Q: The target is probable pectate lyase F from Ditylenchus dipsaci: MQHFYFCLPFCLLIATLNSASADFPAATDCTPVTKTIPVGKGETYDGQNKCLTADPSLGSGNQDEDQKAIILVQDGGKVINVIFGDDGADGIHCKGSCTILNCFWTNVGEDAATFRGGAGSNSVVDGGGAKGADDKCFQMDGGGTVTIKNFECDQCGKLIRSCGNCETQVPRNIVVQDVVVRDLGKSPTLATLPRSLE

The starting design is an 88-residue minibinder: MSEFEERVEELEEVLRPLAEEYGLELIDIYYEEDMEDDDGEEQYEIFVEVANEKGKKPSLIIWFITPEESMEAIIESYKNILERFKNQ

This is the structural model for those sequences.
């Protein structure tokens, strides 16, 4: 009797969905951004896993801090599937609640994202990762809650910082779940971040 | 004992049984002074570690930056966060 290798209809299912890992994608064929990309209230910017990098002219000639960002998100907006290239500038600015899904910063500029929502805001970073946030990856200047989950921060000074010198200090809640932070010369952890995230 | 040490102790007495009501375990609660506050008001960070099962993933850190926040507000935020975490 000969051995027949029959592949059952489902003997091997290859999951092509984004359930796998926080491995960093290559930042190739990056589109230079010369003007901050707006995301309106409740709108979604789907980067389609393509790369954006800041053009040196980004934010020139205007002192509006929001024009230093690659993407500016109004309340309820979403940014998904973006790869930030070698020039990350000031990343994403959120003016209210925002949702950031599966975004990768291959070389963080100033900040990967800054959260400026009011006391009732609720922002989420889910999936993705960042590299090279020498000072900090995320900045929280507003109030409300920022949740960071399923995220990896490599060569990061801090995962997130609460503003210490804002003109108005407000209560802030930060929720961290399933995040790995790696610093040069430290052993990585697979659990929650160490105290003070330094 | 500082006022923040006393607050953390009071919070632990309330937050531990609340986590248990959600089927969760309070692993640790502690406070730290914000070491990077240059010219702003001094801030204290209250960290609450919670696990879905004793010592098992997923782990959750809840972080309150609370120079002026009342205990009642902290407790309400904690309950809301635990409810979301439990439903994962």
């Amino acid at each position: 009797m000969q051995h027949f290798y029959f592949c059952l209809p489902f003997c091997l299912l290859i999951a092509t969905l984004n359930s796998a890992s926080a491995d960093f994608p290559a930042a190739t064929d990056c589109t230079p951004v010369t003007k901050t990309i707006p995301v309106g209230k409740g709108e979604t910017y789907d980067g389609q896993n393509k790369c954006l990098t800041a053009d040196p002219s980004l934010g020139s000639g205007n002192q509006d801090e929001d024009q230093k960002a690659i993407i500016l998100v109004q309340d309820g907006g979403k940014v998904i599937n973006v790869i930030f290239g070698d020039d990350g500038a000031d990343g994403i600015h959120c003016k209210g609640s925002c949702t950031i899904l599966n975004c990768f910063w291959t070389n963080v500029g100033e900040d990967a994202a800054t959260f400026r929502g009011g006391a009732g805001s609720n922002s989420v970073v889910d999936g993705g990762g960042a590299k090279g946030a020498d000072d900090k990856c995320f900045q929280m200047d507003g109030g409300g809650t920022v949740t960071i989950k399923n995220f990896e921060c490599d060569q990061c000074g801090k995962l997130i910082r609460s503003c210490g010198n804002c003109e108005t200090q407000v209560p802030r809640n930060i929720v961290v779940q399933d995040v790995v932070v790696r610093d040069l010369g430290k052993s990585p952890t697979l659990a929650t971040l160490p105290r003070s995230l330094e | 004992m500082s006022e923040f040490e006393e607050r953390v102790e009071e919070l632990e007495e309330v937050l531990r049984p609340l986590a248990e009501e959600y089927g969760l375990e309070l692993i640790d609660i502690y406070y730290e002074e914000d070491m990077e506050d240059d010219d702003g008001e001094e801030q204290y960070e209250i960290f609450v570690e919670v696990a879905n099962e004793k010592g098992k993933k997923p782990s959750l850190i809840i972080w309150f930056i609370t120079p002026e926040e009342s205990m009642e507000a902290i407790i309400e935020s904690y309950k809301n966060i635990l409810e979301r975490f439990k439903n994962q």

Where do they meet?

A: Every structure and change in binding here is predicted, not measured. The binder's third strand pairs with the target through backbone hydrogen bonds, from binder I61, W63 and I65 to target V176, I174 and R172. The binder's second helix meets target N122, N173, V175 and Q177, while its loops reach R161 and P171.

Q: With that binder as the incumbent, what do R7→K, P58→S and E69→M do?

A: The variant comes out far behind in the prediction. Helix position 7 still lacks a partner. In the loops, S58 trades packing for a hydrogen bond at target Q177, and M69 reaches V170 as well as P171. However, the binder moves, and its I61 and W63 lose their backbone bonds.

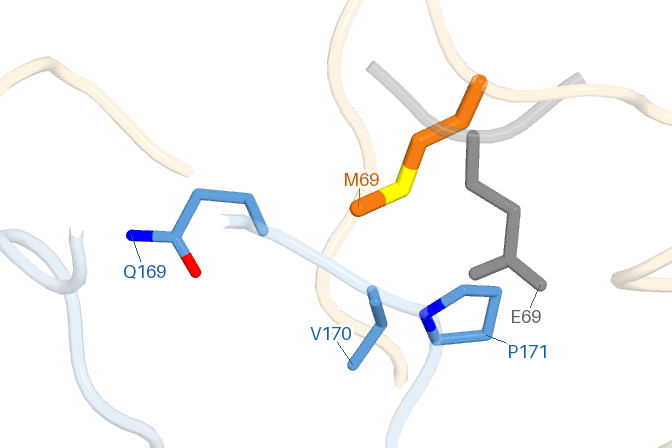
Binder E69→M near target Q169, V170 and P171, with the old side chain gray, the new one orange and the target blue. These views use one predicted model apiece and draw its polar contacts as dashes; the text goes by what most predictions agree on, which may be fewer bonds.

Q: What about E32→A in the first strand, with K57→V in a loop?

A: They underperform badly in silico. A32 loses faint contact with target R195 and S196, while V57 gains a backbone bond to V179. The strand pairing slips by one residue, so binder L60 and I62 now bond to target V176 and I174.

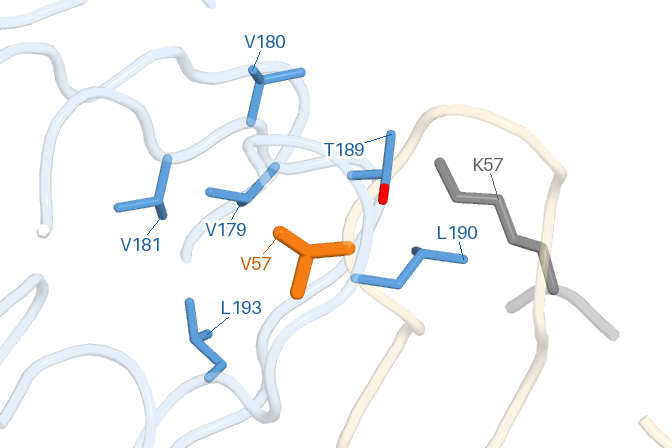
Binder K57→V near target V179, V180 and L190.

Q: And the loop substitutions E41→L, K57→R and E69→L?

A: By the score, they are far inferior. R57 gains a salt bridge to target D178, L41 still only grazes the target, and L69 stays against P171. Binder W63 loses its hold on target I174 as the binder moves, which may outweigh the new charge pair.

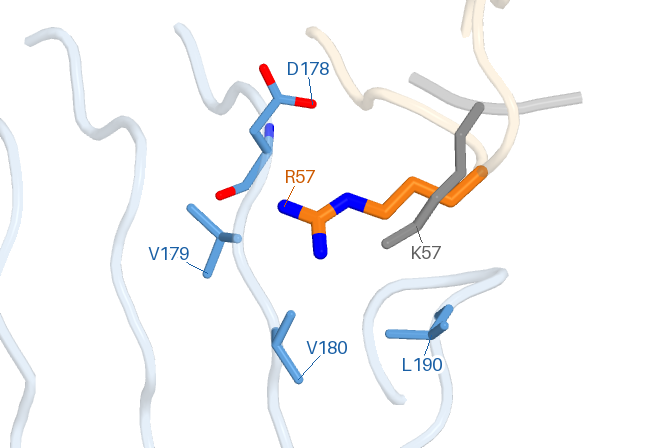
Binder K57→R near target D178, V179 and V180.

Q: How do Y30→W, E68→Q and Q88→R fare?

A: The prediction puts them far behind. First-strand W30 keeps the contact with target R195, and loop position 68 stays unengaged. Terminal R88 still bonds to target Q177 but brings positive charge near K149, a plausible penalty. Binder R84 also loses its bond to target N122.

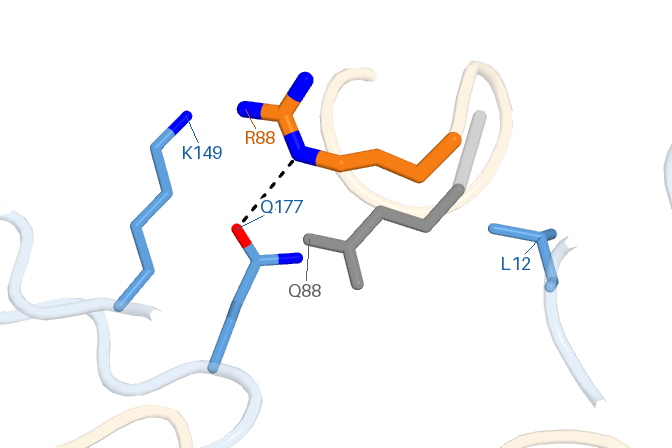
Binder Q88→R near target K149 and Q177.

Q: What of I61→F and F64→Y, both in the third strand?

A: This step is far inferior by the score. Binder I61 rests against target T192 and L193, and F64 against N173. Larger side chains might fit poorly there, but the variant cannot be placed reliably, so that is a guess.

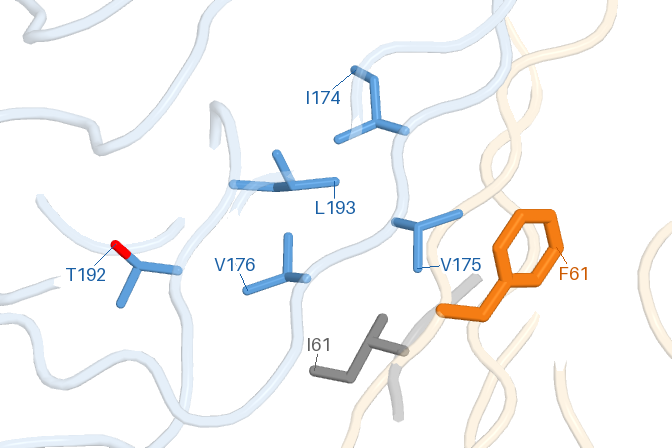
Binder I61→F near target V176, T192 and L193.

Q: And W63→P with I65→Y, in the same strand?

A: The pair heavily underperforms in silico, with no dependable placement. Both original residues supply packing and backbone bonds. Proline lacks the amide hydrogen used in strand pairing, which may contribute.

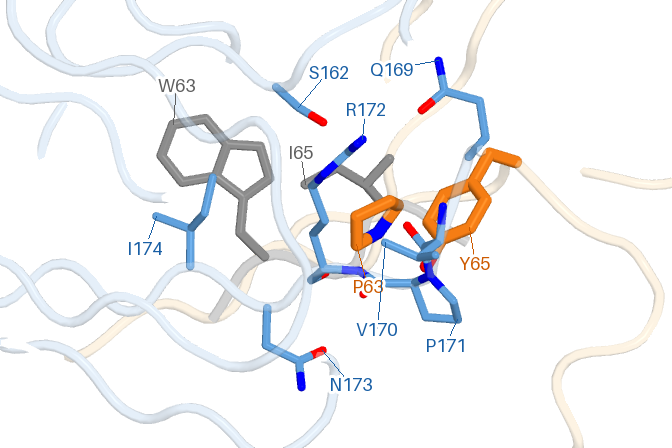
Binder W63→P and I65→Y near target S162, R172 and I174.

Q: What happens with E36→D and P58→S in the loops?

A: They fall far behind in the prediction. The shorter D36 keeps the salt bridge to target R161 and adds a bond to the G164 backbone. But S58 only brushes Q177, and binder I61 and W63 lose their pairing. Proline's rigidity may help position the strand.

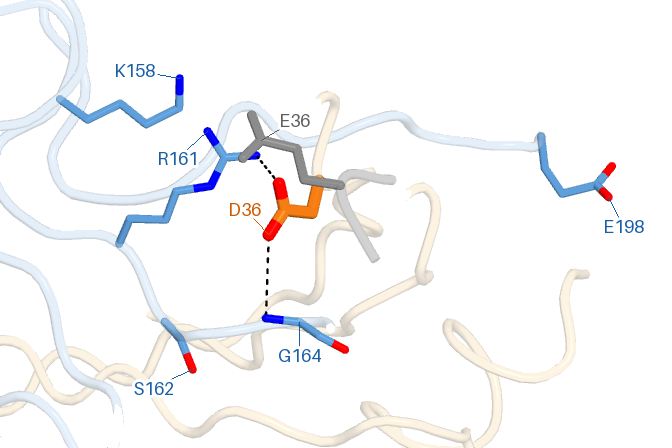
Binder E36→D near target K158, R161 and G164.

Q: How about D37→Y in a loop, with L60→R and I65→F in the third strand?

A: The result is far inferior by the score. In the incumbent, D37 has no stable partner, L60 lies against target V175, and I65 against S162, R172 and I174. Putting charge at a hydrophobic contact could be costly, though the new arrangement is too uncertain to tell.

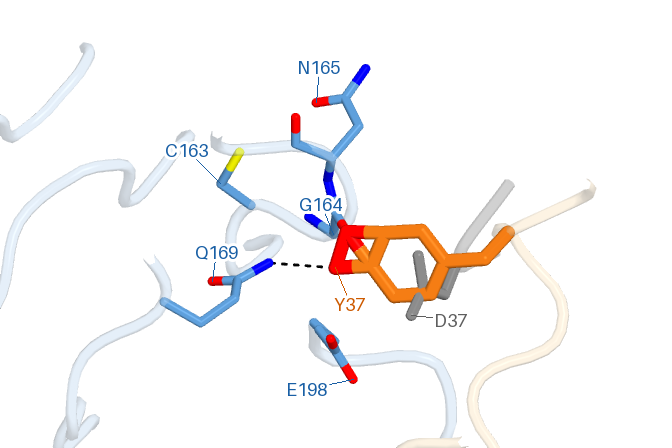
Binder D37→Y near target C163, G164 and N165.

Q: And P58→R with I81→L in the second helix?

A: In silico, they underperform by a wide margin. They replace the proline against target Q177 and reshape the side chain against V175. No trustworthy complex emerges to show which matters.

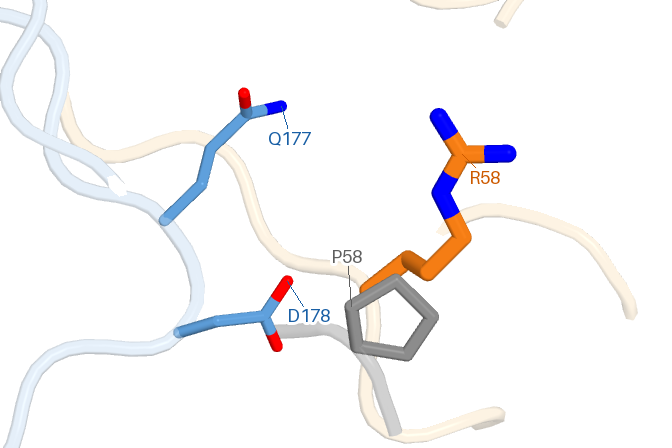
Binder P58→R near target Q177 and D178.

Q: What do R84→I and Q88→A do at the binder's C-terminal end?

A: They come out far behind in the prediction, and the placement is uncertain. Neither new side chain can make the original hydrogen bonds to target N122 and Q177, a possible cause.

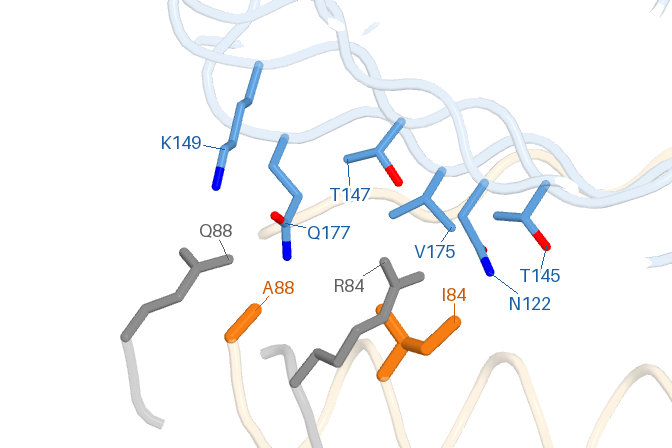
Binder R84→I and Q88→A near target N122, K149 and Q177.

Q: What about S59→I early in the third strand, with W63→P and E69→M?

A: That variant is inferior by the score. I59 settles against target V175 and Q177, which serine only skims, and M69 stays on P171. P63 gives up tryptophan's packing with target I160, I174 and V176, while binder L60 and I62 take over the pairing.

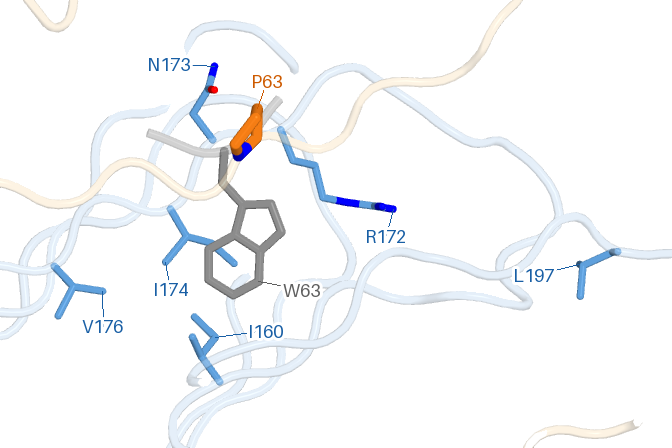
Binder W63→P near target I160, N173 and I174.

Q: And Y30→Q, E69→M and R84→K?

A: Together they underperform severely in silico. M69 retains target P171, but Q30 loses R195 and the shorter K84 loses N122. Binder I65 also comes away from target S162 and I174, so several losses may add up.

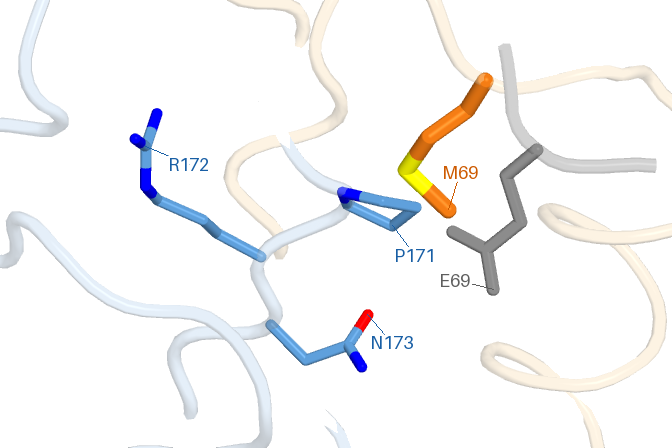
Binder E69→M near target P171, R172 and N173.

Q: How does W63→F do with N80→A in the second helix?

A: It comes out ahead in the prediction, and the pair is carried forward in a new incumbent. The smaller F63 rests on target N173 instead of I160, I174 and V176. Binder L60 takes over the bond to target V176, and S59 engages Q177. Position 80 has no lasting contact either way, though alanine may favor the helix. Neither substitution is isolated, and similar slips occur in losing variants, so the new pairing alone cannot explain the gain.

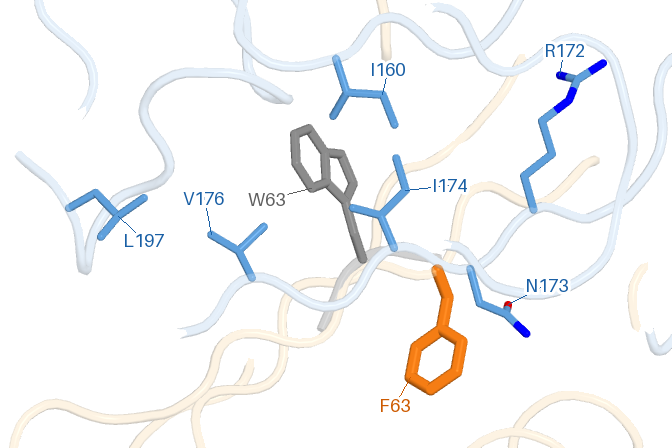
Binder W63→F near target I160, N173 and I174.

Q: From this incumbent, what do Y30→I and L60→R do?

A: They are far inferior by the score, leaving no credible placement. Y30 only grazes the target, whereas L60 now pairs with target V176 and leans on P194, making leucine the likelier loss.

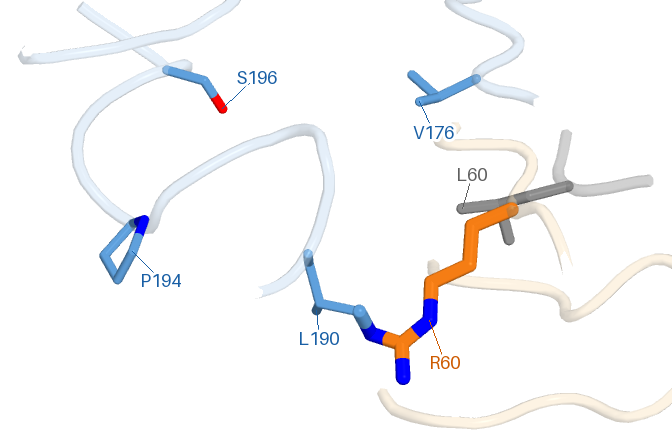
Binder L60→R near target V176, L190 and P194.

Q: And P58→S with L60→R?

A: The prediction leaves them far behind, again without a reliable complex. P58 has no persistent contact in this incumbent, which suggests the arginine is at fault, although a looser loop could also matter.

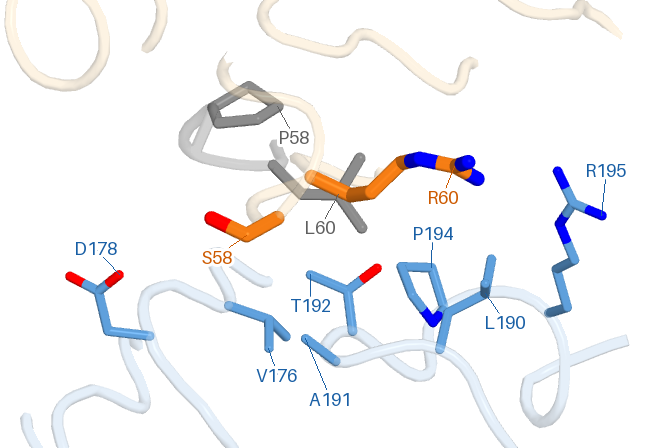
Binder P58→S and L60→R near target V176, D178 and P194.

Q: What about D37→Y, S59→I and E69→M?

A: This step outperforms the incumbent in silico, and all three are kept. Where aspartate merely brushes target G164, Y37 lies across R161, C163, G164 and N165. I59 trades a hydrogen bond to target Q177 for added packing with V175, and M69 extends from P171 to Q169 and V170. As the binder resettles, its K57 forms a salt bridge with target D178, while its F85 leaves V175 and Q177. Each substitution also appears in a losing variant, so context seems to matter.

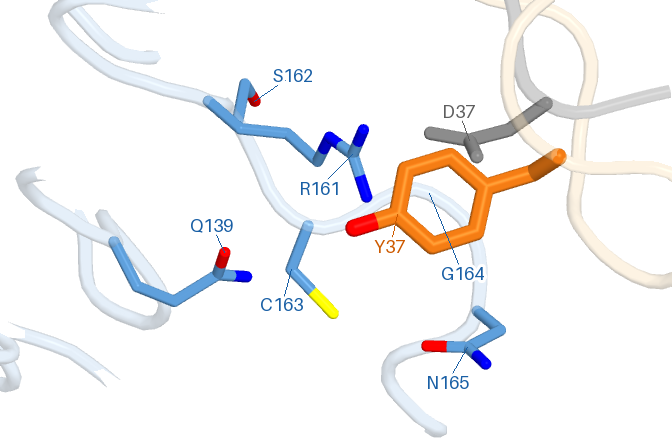
Binder D37→Y near target R161, C163, G164 and N165.

Q: Which design is best overall?

A: The one carrying D37→Y, S59→I, W63→F, E69→M and N80→A, far superior to the start by the score: MSEFEERVEELEEVLRPLAEEYGLELIDIYYEEDMEYDDGEEQYEIFVEVANEKGKKPILIIFFITPEMSMEAIIESYKAILERFKNQ

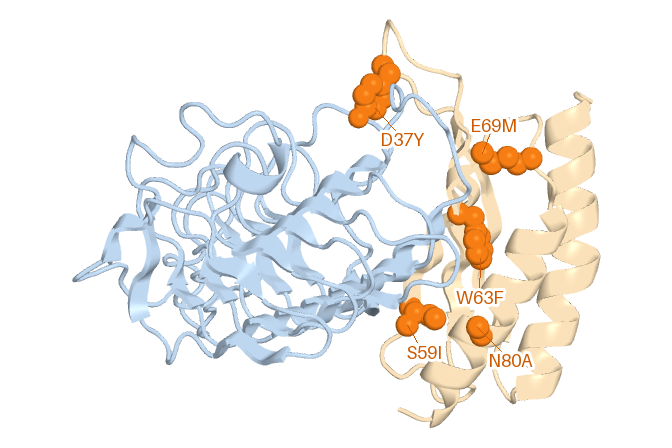
The final complex, with the target pale blue, the binder pale orange and the changed side chains as orange spheres.

Q: What does this target want from a binder?

A: The predictions favor a hydrophobic strand, with binder L60, I62 and F64 pairing with the backbone of target V176, I174 and R172. Alongside, they favor branched I59 and I81 on target V175, aromatic F63 on N173, aromatic Y37 around G164, and flexible, nonpolar M69 by P171. Polar contacts complete the modelled interface: acidic binder E36 meets target K158 and R161, basic K57 meets D178, and binder S77, R84 and Q88 hydrogen-bond to N173, N122 and Q177.

The predictions disfavor binders with arginine at 60 or 88, proline at 63, an aromatic at 65, or a replacement for P58 or R84. These substitutions always come with others, so each warning is an inference.